The target is a hemerythrin HHE cation binding domain-containing protein from Flavobacteriaceae, possibly represented here by a single domain. Its site is a largely helical surface where aromatic and aliphatic side chains lie among charged ones, and the binder is a 66-residue minibinder. All structures and binding outcomes here come from computation, not experiment.

Target sequence: MISQKPLKRIKELQPLSHDHHHGLQLCWKIKTAFSKNIDLKRIKNYINWFYKTHLKSHFELEEKFVFSVLGSANEFVEQALSDHYKLTKLFTEENDLEQTFKNIAELLEQHIRFEERTLFPEIQKIASASQLADISKFHSDENFIENNTDVFWL

Starting binder sequence: QSLSADELAFAFFEAYIDSDDDDPETREELRSLLSKVIDASDDDDRELIYWAFHLFFNFMSGRSFR

Predicted starting complex, target first:
Amino acid sequence: MISQKPLKRIKELQPLSHDHHHGLQLCWKIKTAFSKNIDLKRIKNYINWFYKTHLKSHFELEEKFVFSVLGSANEFVEQALSDHYKLTKLFTEENDLEQTFKNIAELLEQHIRFEERTLFPEIQKIASASQLADISKFHSDENFIENNTDVFWL
Amino acid sequence: QSLSADELAFAFFEAYIDSDDDDPETREELRSLLSKVIDASDDDDRELIYWAFHLFFNFMSGRSFR
């Protein structure tokens, strides 16, 4: 029986970490699709849905309520904003899809690791109770609802 | 109280993300969690098994995504 570790993520940030968990699942779905030679249009349809339904709002919430804890001049915030810009461009790119999807899978995992290992710990150290309350208020802990219209990764 | 497959998969995510490459303690933690995900999973959860196994391989190979 493994010992149960205390959750390192404070409750106000846990919904964002759940979003990151699903982001890593997307990276796995893309890699699996390539190993199965799945038609790029099928992958693009899923990526469009994932961005529109989940990722765009996740970025917007982080930019408004999470990154503001450290401020726009903070070097970790600058990095996170740069990643959000690059990822948004990749998720909305219509050309060169094979390379685009490989870049998504690579950058998204790197970005999630950066936020989980570097940015969120800094947020937890300095965020005020009022700032944490705002994060909780504007992110419901909703379960991810999968798009099952084309389950190409199984 | 036993954890669901979903809760175990999230614990796996946390351990994976927090890990450094070549950390033997984390390797054993991930292996143990992978086993627990498998044990807790039913037919509807097989996606979680495949995903966790993929991440375990990424950890073992130094996280190169090719």

Each candidate is made from the best design so far and compared with it. Substitutions are always in the binder, and target residues are identified as such.

## Candidate 1: positions 29 and 47

Arginine stands in place of Glu29, and glutamine in place of Glu47. Glu29, in helix 2, forms a salt bridge with target Lys5. Glu47, in helix 3, lies against target Trp28, Trp153 and Leu154, hydrogen-bonds to that Trp153 and pairs with target Lys29, but sits near the like-charged target Glu146.

The pair is predicted to boost binding and is carried forward. Both salt bridges disappear, while Gln47 keeps the hydrogen bond and its packing against target Trp28 and Leu154. A neutral amide may relieve repulsion from target Glu146, although neither substitution is tested alone.

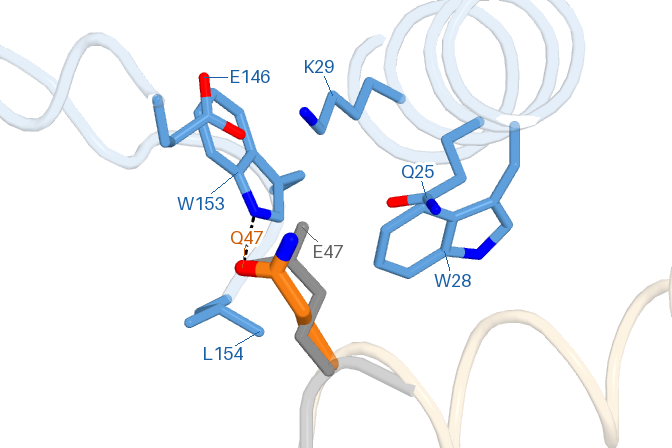
Glutamine (orange) in place of Glu47 (gray), with target residues in blue, including Trp28, Lys29, Glu146 and Trp153. Only one of the repeated predictions is pictured each time, with dashes for its possible hydrogen bonds; the text goes by what most predictions agree on, which may be fewer bonds.

## Candidate 2: position 37

Alanine in place of Val37 alters a helix 2 residue with no consistent target contact. It is predicted to diminish binding sharply and is dropped. Alanine makes no steady contact either, but the binder shifts, and Ile17 and Asp18 lose their backbone hydrogen bonds to target Arg117. Valine may support the fold that positions them.

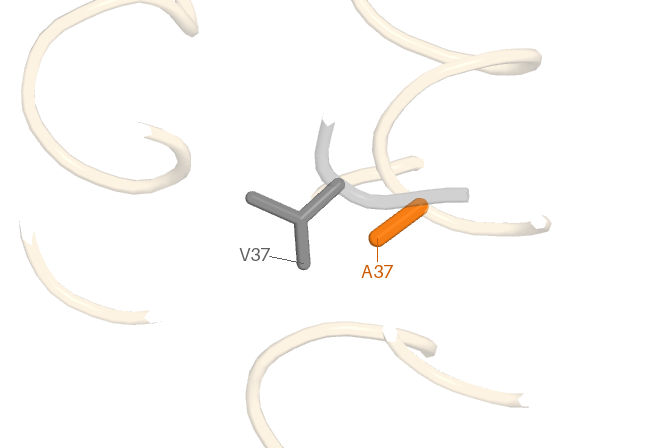
Alanine in place of Val37, with no target residue near enough to draw.

## Candidate 3: position 51

This candidate has phenylalanine in place of Trp51, which rests against target His21, Gln25 and Trp28. The substitution is predicted to boost binding and joins the best design so far. Phe51 keeps all three contacts and adds target Leu24, which binder Ile17 and Leu55 now also reach. The smaller ring probably lets the hydrophobic surfaces fit together more closely.

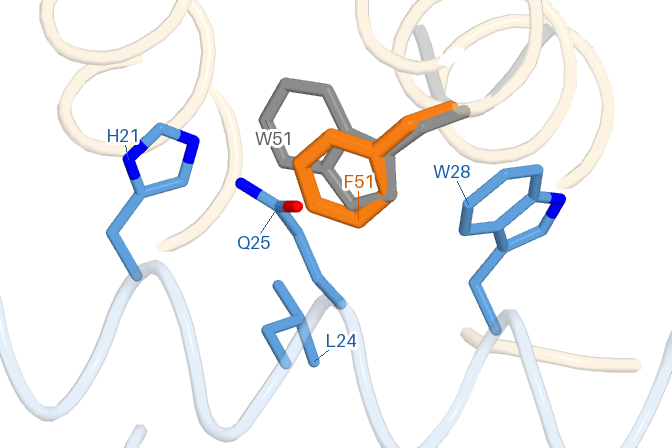
Phenylalanine in place of Trp51, beside target His21, Leu24, Gln25 and Trp28.

## Candidate 4: position 17

Valine goes in place of Ile17, a helix 1 residue that contacts target Leu24, Arg113 and Glu116 and hydrogen-bonds through its backbone to target Arg113 and Arg117. Predicted binding is essentially unchanged, so isoleucine stays. Val17 retains only target Glu116. A new bond from the Tyr16 backbone to target Arg113, and packing of Phe13 against target Glu116, may compensate.

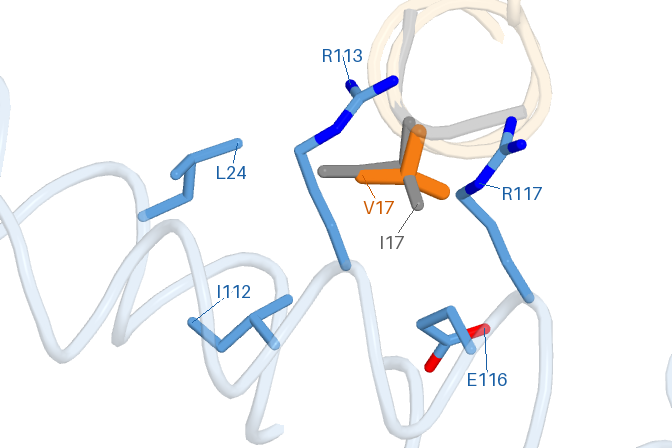
Valine in place of Ile17, near target Leu24, Arg113, Glu116 and Arg117.

## Candidate 5: position 10

With leucine in place of Phe10, helix 1 gives up a ring that lies against target Ser17, His18 and His21. This is predicted to diminish binding, and phenylalanine is retained. Leu10 reaches both histidines but misses the serine, suggesting that a broad ring covers this patch better.

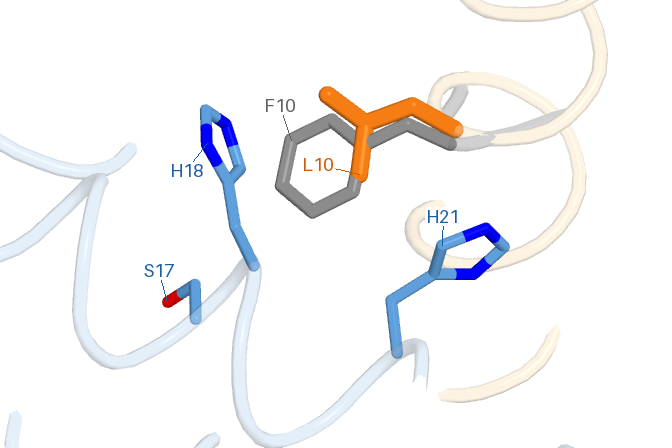
Leucine in place of Phe10, facing target Ser17, His18 and His21.

## Candidate 6: position 62

Arginine is put in place of Gly62, which has no regular target contact from its position in helix 3. Predicted binding hardly moves, and the substitution is not kept. Arg62 approaches the like-charged target Arg113, but a flexible side chain at the interface edge may accommodate this at little cost.

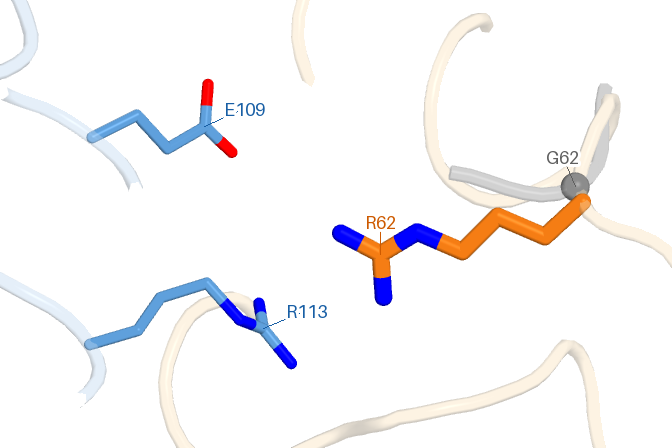
Arginine in place of Gly62, near target Glu109 and Arg113.

## Candidate 7: position 16

Here arginine appears in place of Tyr16, whose ring meets target Leu24 and which hydrogen-bonds to target Glu109. The candidate is predicted to diminish binding greatly and is discarded. Arg16 loses both interactions and lies near target Arg113 without pairing with the glutamate. Neighboring Phe13 and Ile17 also lose contacts. Lost packing and charge repulsion probably both contribute.

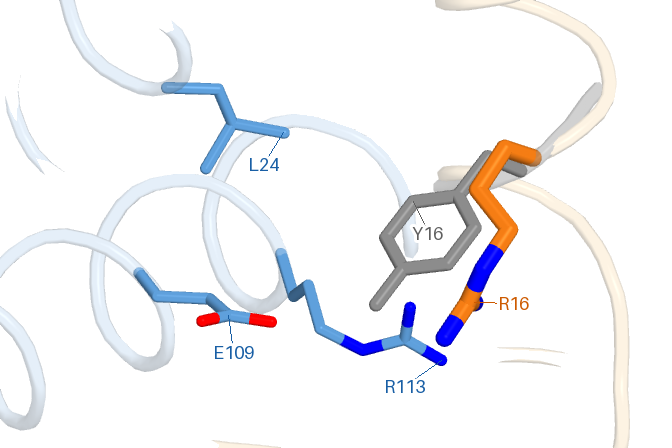
Arginine in place of Tyr16, with target Leu24, Glu109 and Arg113.

## Candidate 8: positions 17 and 38

Valine in place of Ile17 returns, alongside lysine in place of Ile38. Ile17 contacts target Leu24, Arg113, Glu116 and Arg117, whereas Ile38, in helix 2, has no stable target partner.

Together they are predicted to diminish binding severely, and neither is adopted. Val17 packs against target Arg113 and Glu116, and Lys38 finds no partner. Because valine alone makes little difference, suspicion falls on the lysine, which may disturb the binder's own hydrophobic packing.

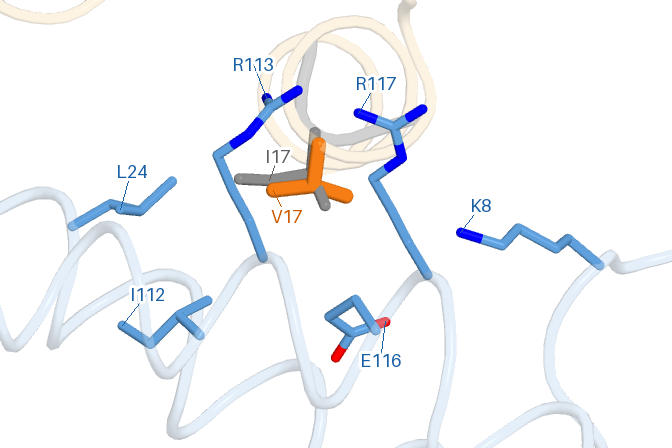
Valine in place of Ile17, with target residues including Leu24, Arg113 and Glu116.

## Candidate 9: positions 17 and 18

Serine in place of Ile17 is combined with tryptophan in place of Asp18. Both original residues hydrogen-bond through their backbones to target Arg117, and Ile17 also contacts target Leu24, Arg113 and Glu116.

This combination is predicted to diminish binding drastically and is set aside. The complex cannot be modelled reliably, so new contacts cannot be assigned. Lost hydrophobic bulk at 17, crowding at 18, or both could be responsible.

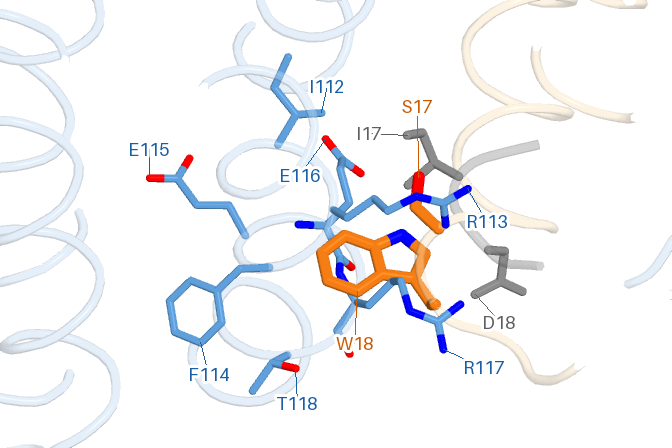
Serine in place of Ile17 and tryptophan in place of Asp18, laid onto the earlier design's pose near target Arg113, Glu116 and Arg117.

## Candidate 10: position 13

Alanine in place of Phe13 removes a ring nestled among target His20, His21, Leu24 and Ile112. The change is predicted to diminish binding heavily, so Phe13 remains. Ala13 only grazes target His21 and Leu24, the binder moves, and Tyr16 and Leu55 lose hold of that leucine. The ring appears to anchor the surrounding interface.

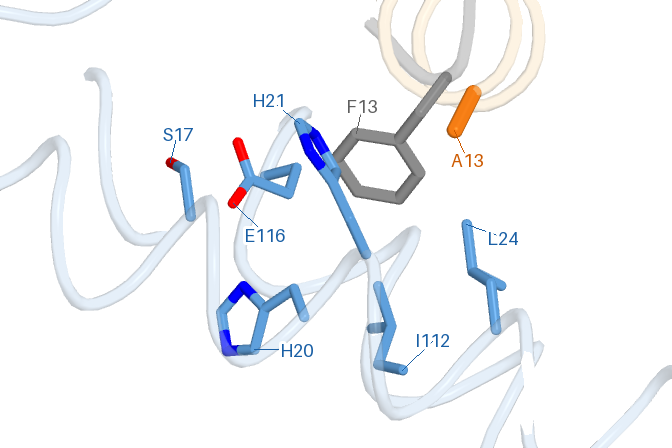
Alanine in place of Phe13, amid target His20, His21, Leu24 and Ile112.

## Candidate 11: position 29

This candidate carries glutamine in place of Arg29, which just brushes target Lys5. There is no appreciable change in predicted binding, and arginine stays. Gln29 has no lasting target contact, suggesting that the gain in candidate 1 does not require a positive charge here.

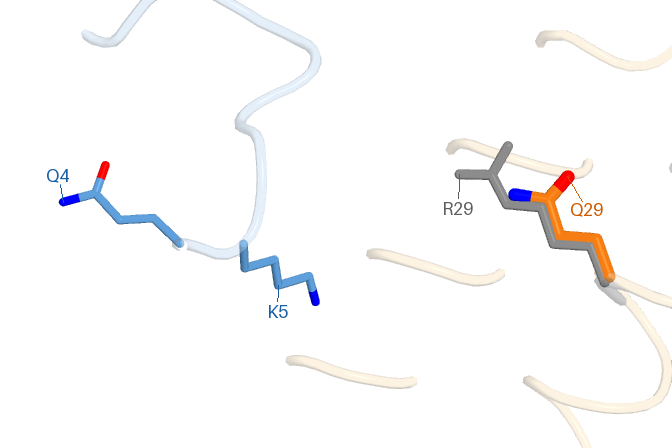
Glutamine in place of Arg29, near target Gln4 and Lys5.

## Candidate 12: position 55

Isoleucine in place of Leu55 reshapes a helix 3 side chain that sits against target Leu24. It is predicted to diminish binding and is not carried forward. Ile55 scarcely reaches that leucine, and Ile17 loses contact with it. The two isomers are similarly hydrophobic, so branching nearer the backbone probably gives a poorer fit.

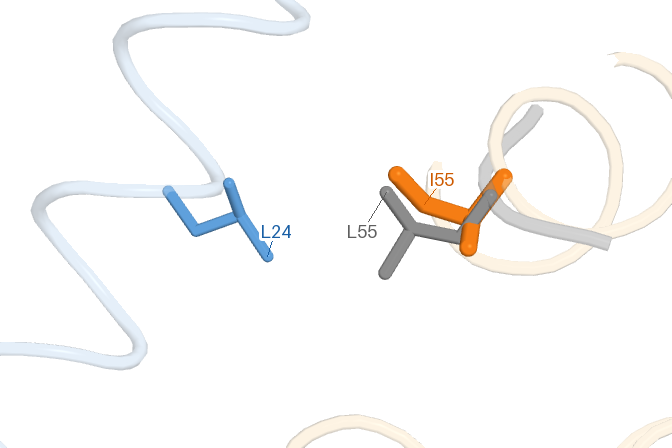
Isoleucine in place of Leu55, opposite target Leu24.

## Candidate 13: position 64

Arginine is introduced in place of Ser64, which makes only glancing contact with target Arg113. Predicted binding stays about level, and serine is kept. Arg64 brings a like charge near that arginine, and Ile17 loses its backbone bond to it. The contacts do not explain why this is tolerated.

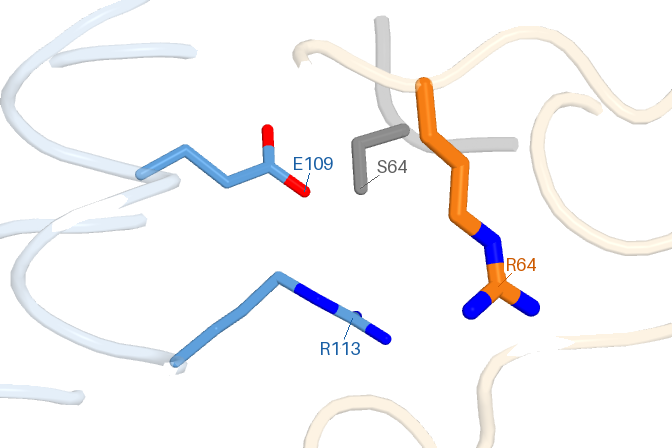
Arginine in place of Ser64, near target Glu109 and Arg113.

## Candidate 14: position 9

Serine in place of Ala9 adds a hydroxyl to a helix 1 residue at the fringe of target His21. The substitution is predicted to boost binding and enters the best design so far. Ser9 hydrogen-bonds to the histidine, and Ile17 gains packing against target Arg117. The small hydroxyl likely supplies a polar partner without crowding nearby rings.

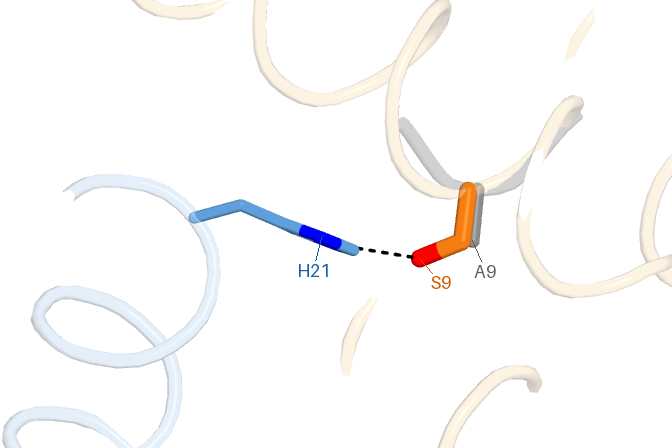
Serine in place of Ala9, beside target His21.

## Candidate 15: positions 10 and 46

Threonine in place of Phe10 accompanies tryptophan in place of Arg46. Phe10 covers target Ser17, His18 and His21, while Arg46 lightly touches target Leu154.

The pair is predicted to diminish binding substantially and is rejected. Thr10 contacts target Leu7 instead, Trp46 has no steady partner, and the hydrogen bonds from Ser9 to target His21 and Gln47 to target Trp153 vanish. Loss of the ring at 10 is a plausible cause, as in candidate 5, but the two effects cannot be separated.

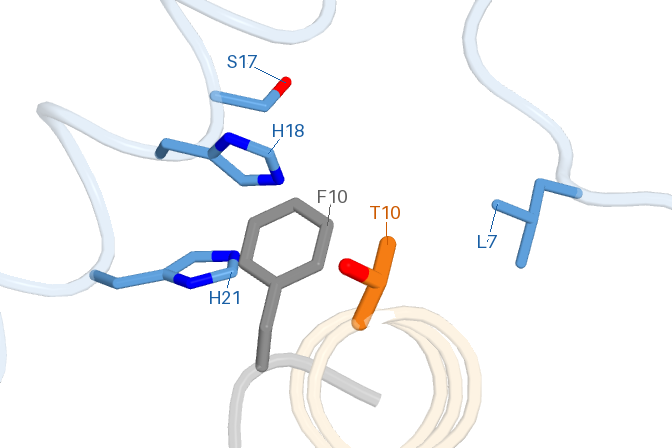
Threonine in place of Phe10, with target Leu7, Ser17, His18 and His21.

## Candidate 16: position 14

Valine in place of Glu14 removes a charge in marginal contact with target Lys8. Predicted binding is much the same, and glutamate remains. Val14 makes no consistent contact, and Asp18 loses its salt bridge to that lysine, suggesting that this peripheral pairing contributes little.

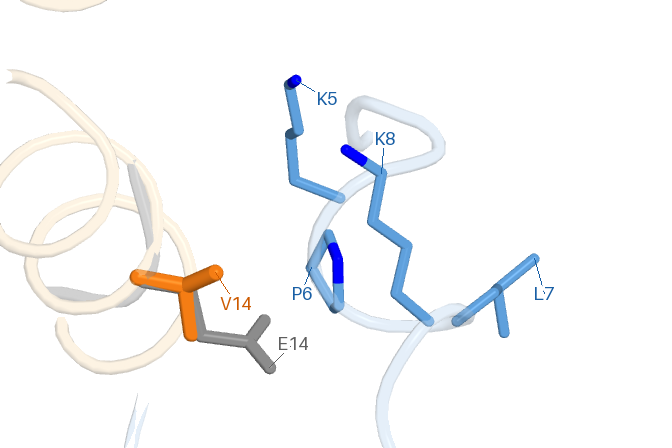
Valine in place of Glu14, near target Lys5, Pro6, Leu7 and Lys8.

## The resulting design

Candidate 14 is the best overall, carrying Ser9, Arg29, Gln47 and Phe51. Its interface is modelled with confidence, and it is predicted to bind far better than the starting design.

Final binder sequence: QSLSADELSFAFFEAYIDSDDDDPETRERLRSLLSKVIDASDDDDRQLIYFAFHLFFNFMSGRSFR

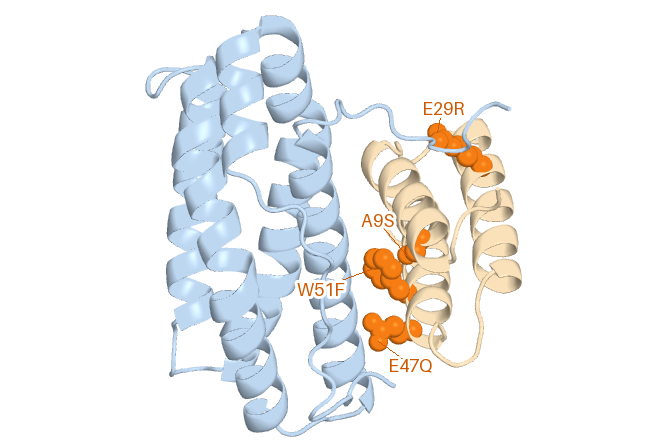
The final complex, with the target pale blue, the binder pale orange and side chains that differ from the start as orange spheres.

The predictions favor aromatic and hydrophobic coverage around target His21, Leu24 and Trp28. Helix 1 supplies rings at Phe10 and Phe13, while Tyr16 combines packing with a hydrogen bond to target Glu109. In helix 3, phenylalanine is preferred to tryptophan at 51, and leucine to isoleucine at 55. Binder Tyr50 and His54 also cover target Trp28, though neither is varied.

Around this core, the predictions favor a small hydrogen-bonding residue at 9 and, less certainly, a neutral amide at 47. Position 17 accepts isoleucine or valine, within a stretch from 17 to 20 that engages target Arg117. Positions 14, 29, 62 and 64 tolerate the substitutions tried, with no predicted benefit from the single changes. The changes to avoid are removing the helix 1 rings, placing arginine at 16, combining serine at 17 with tryptophan at 18, and disturbing Val37 or probably Ile38, which seem to support the interface from within the binder.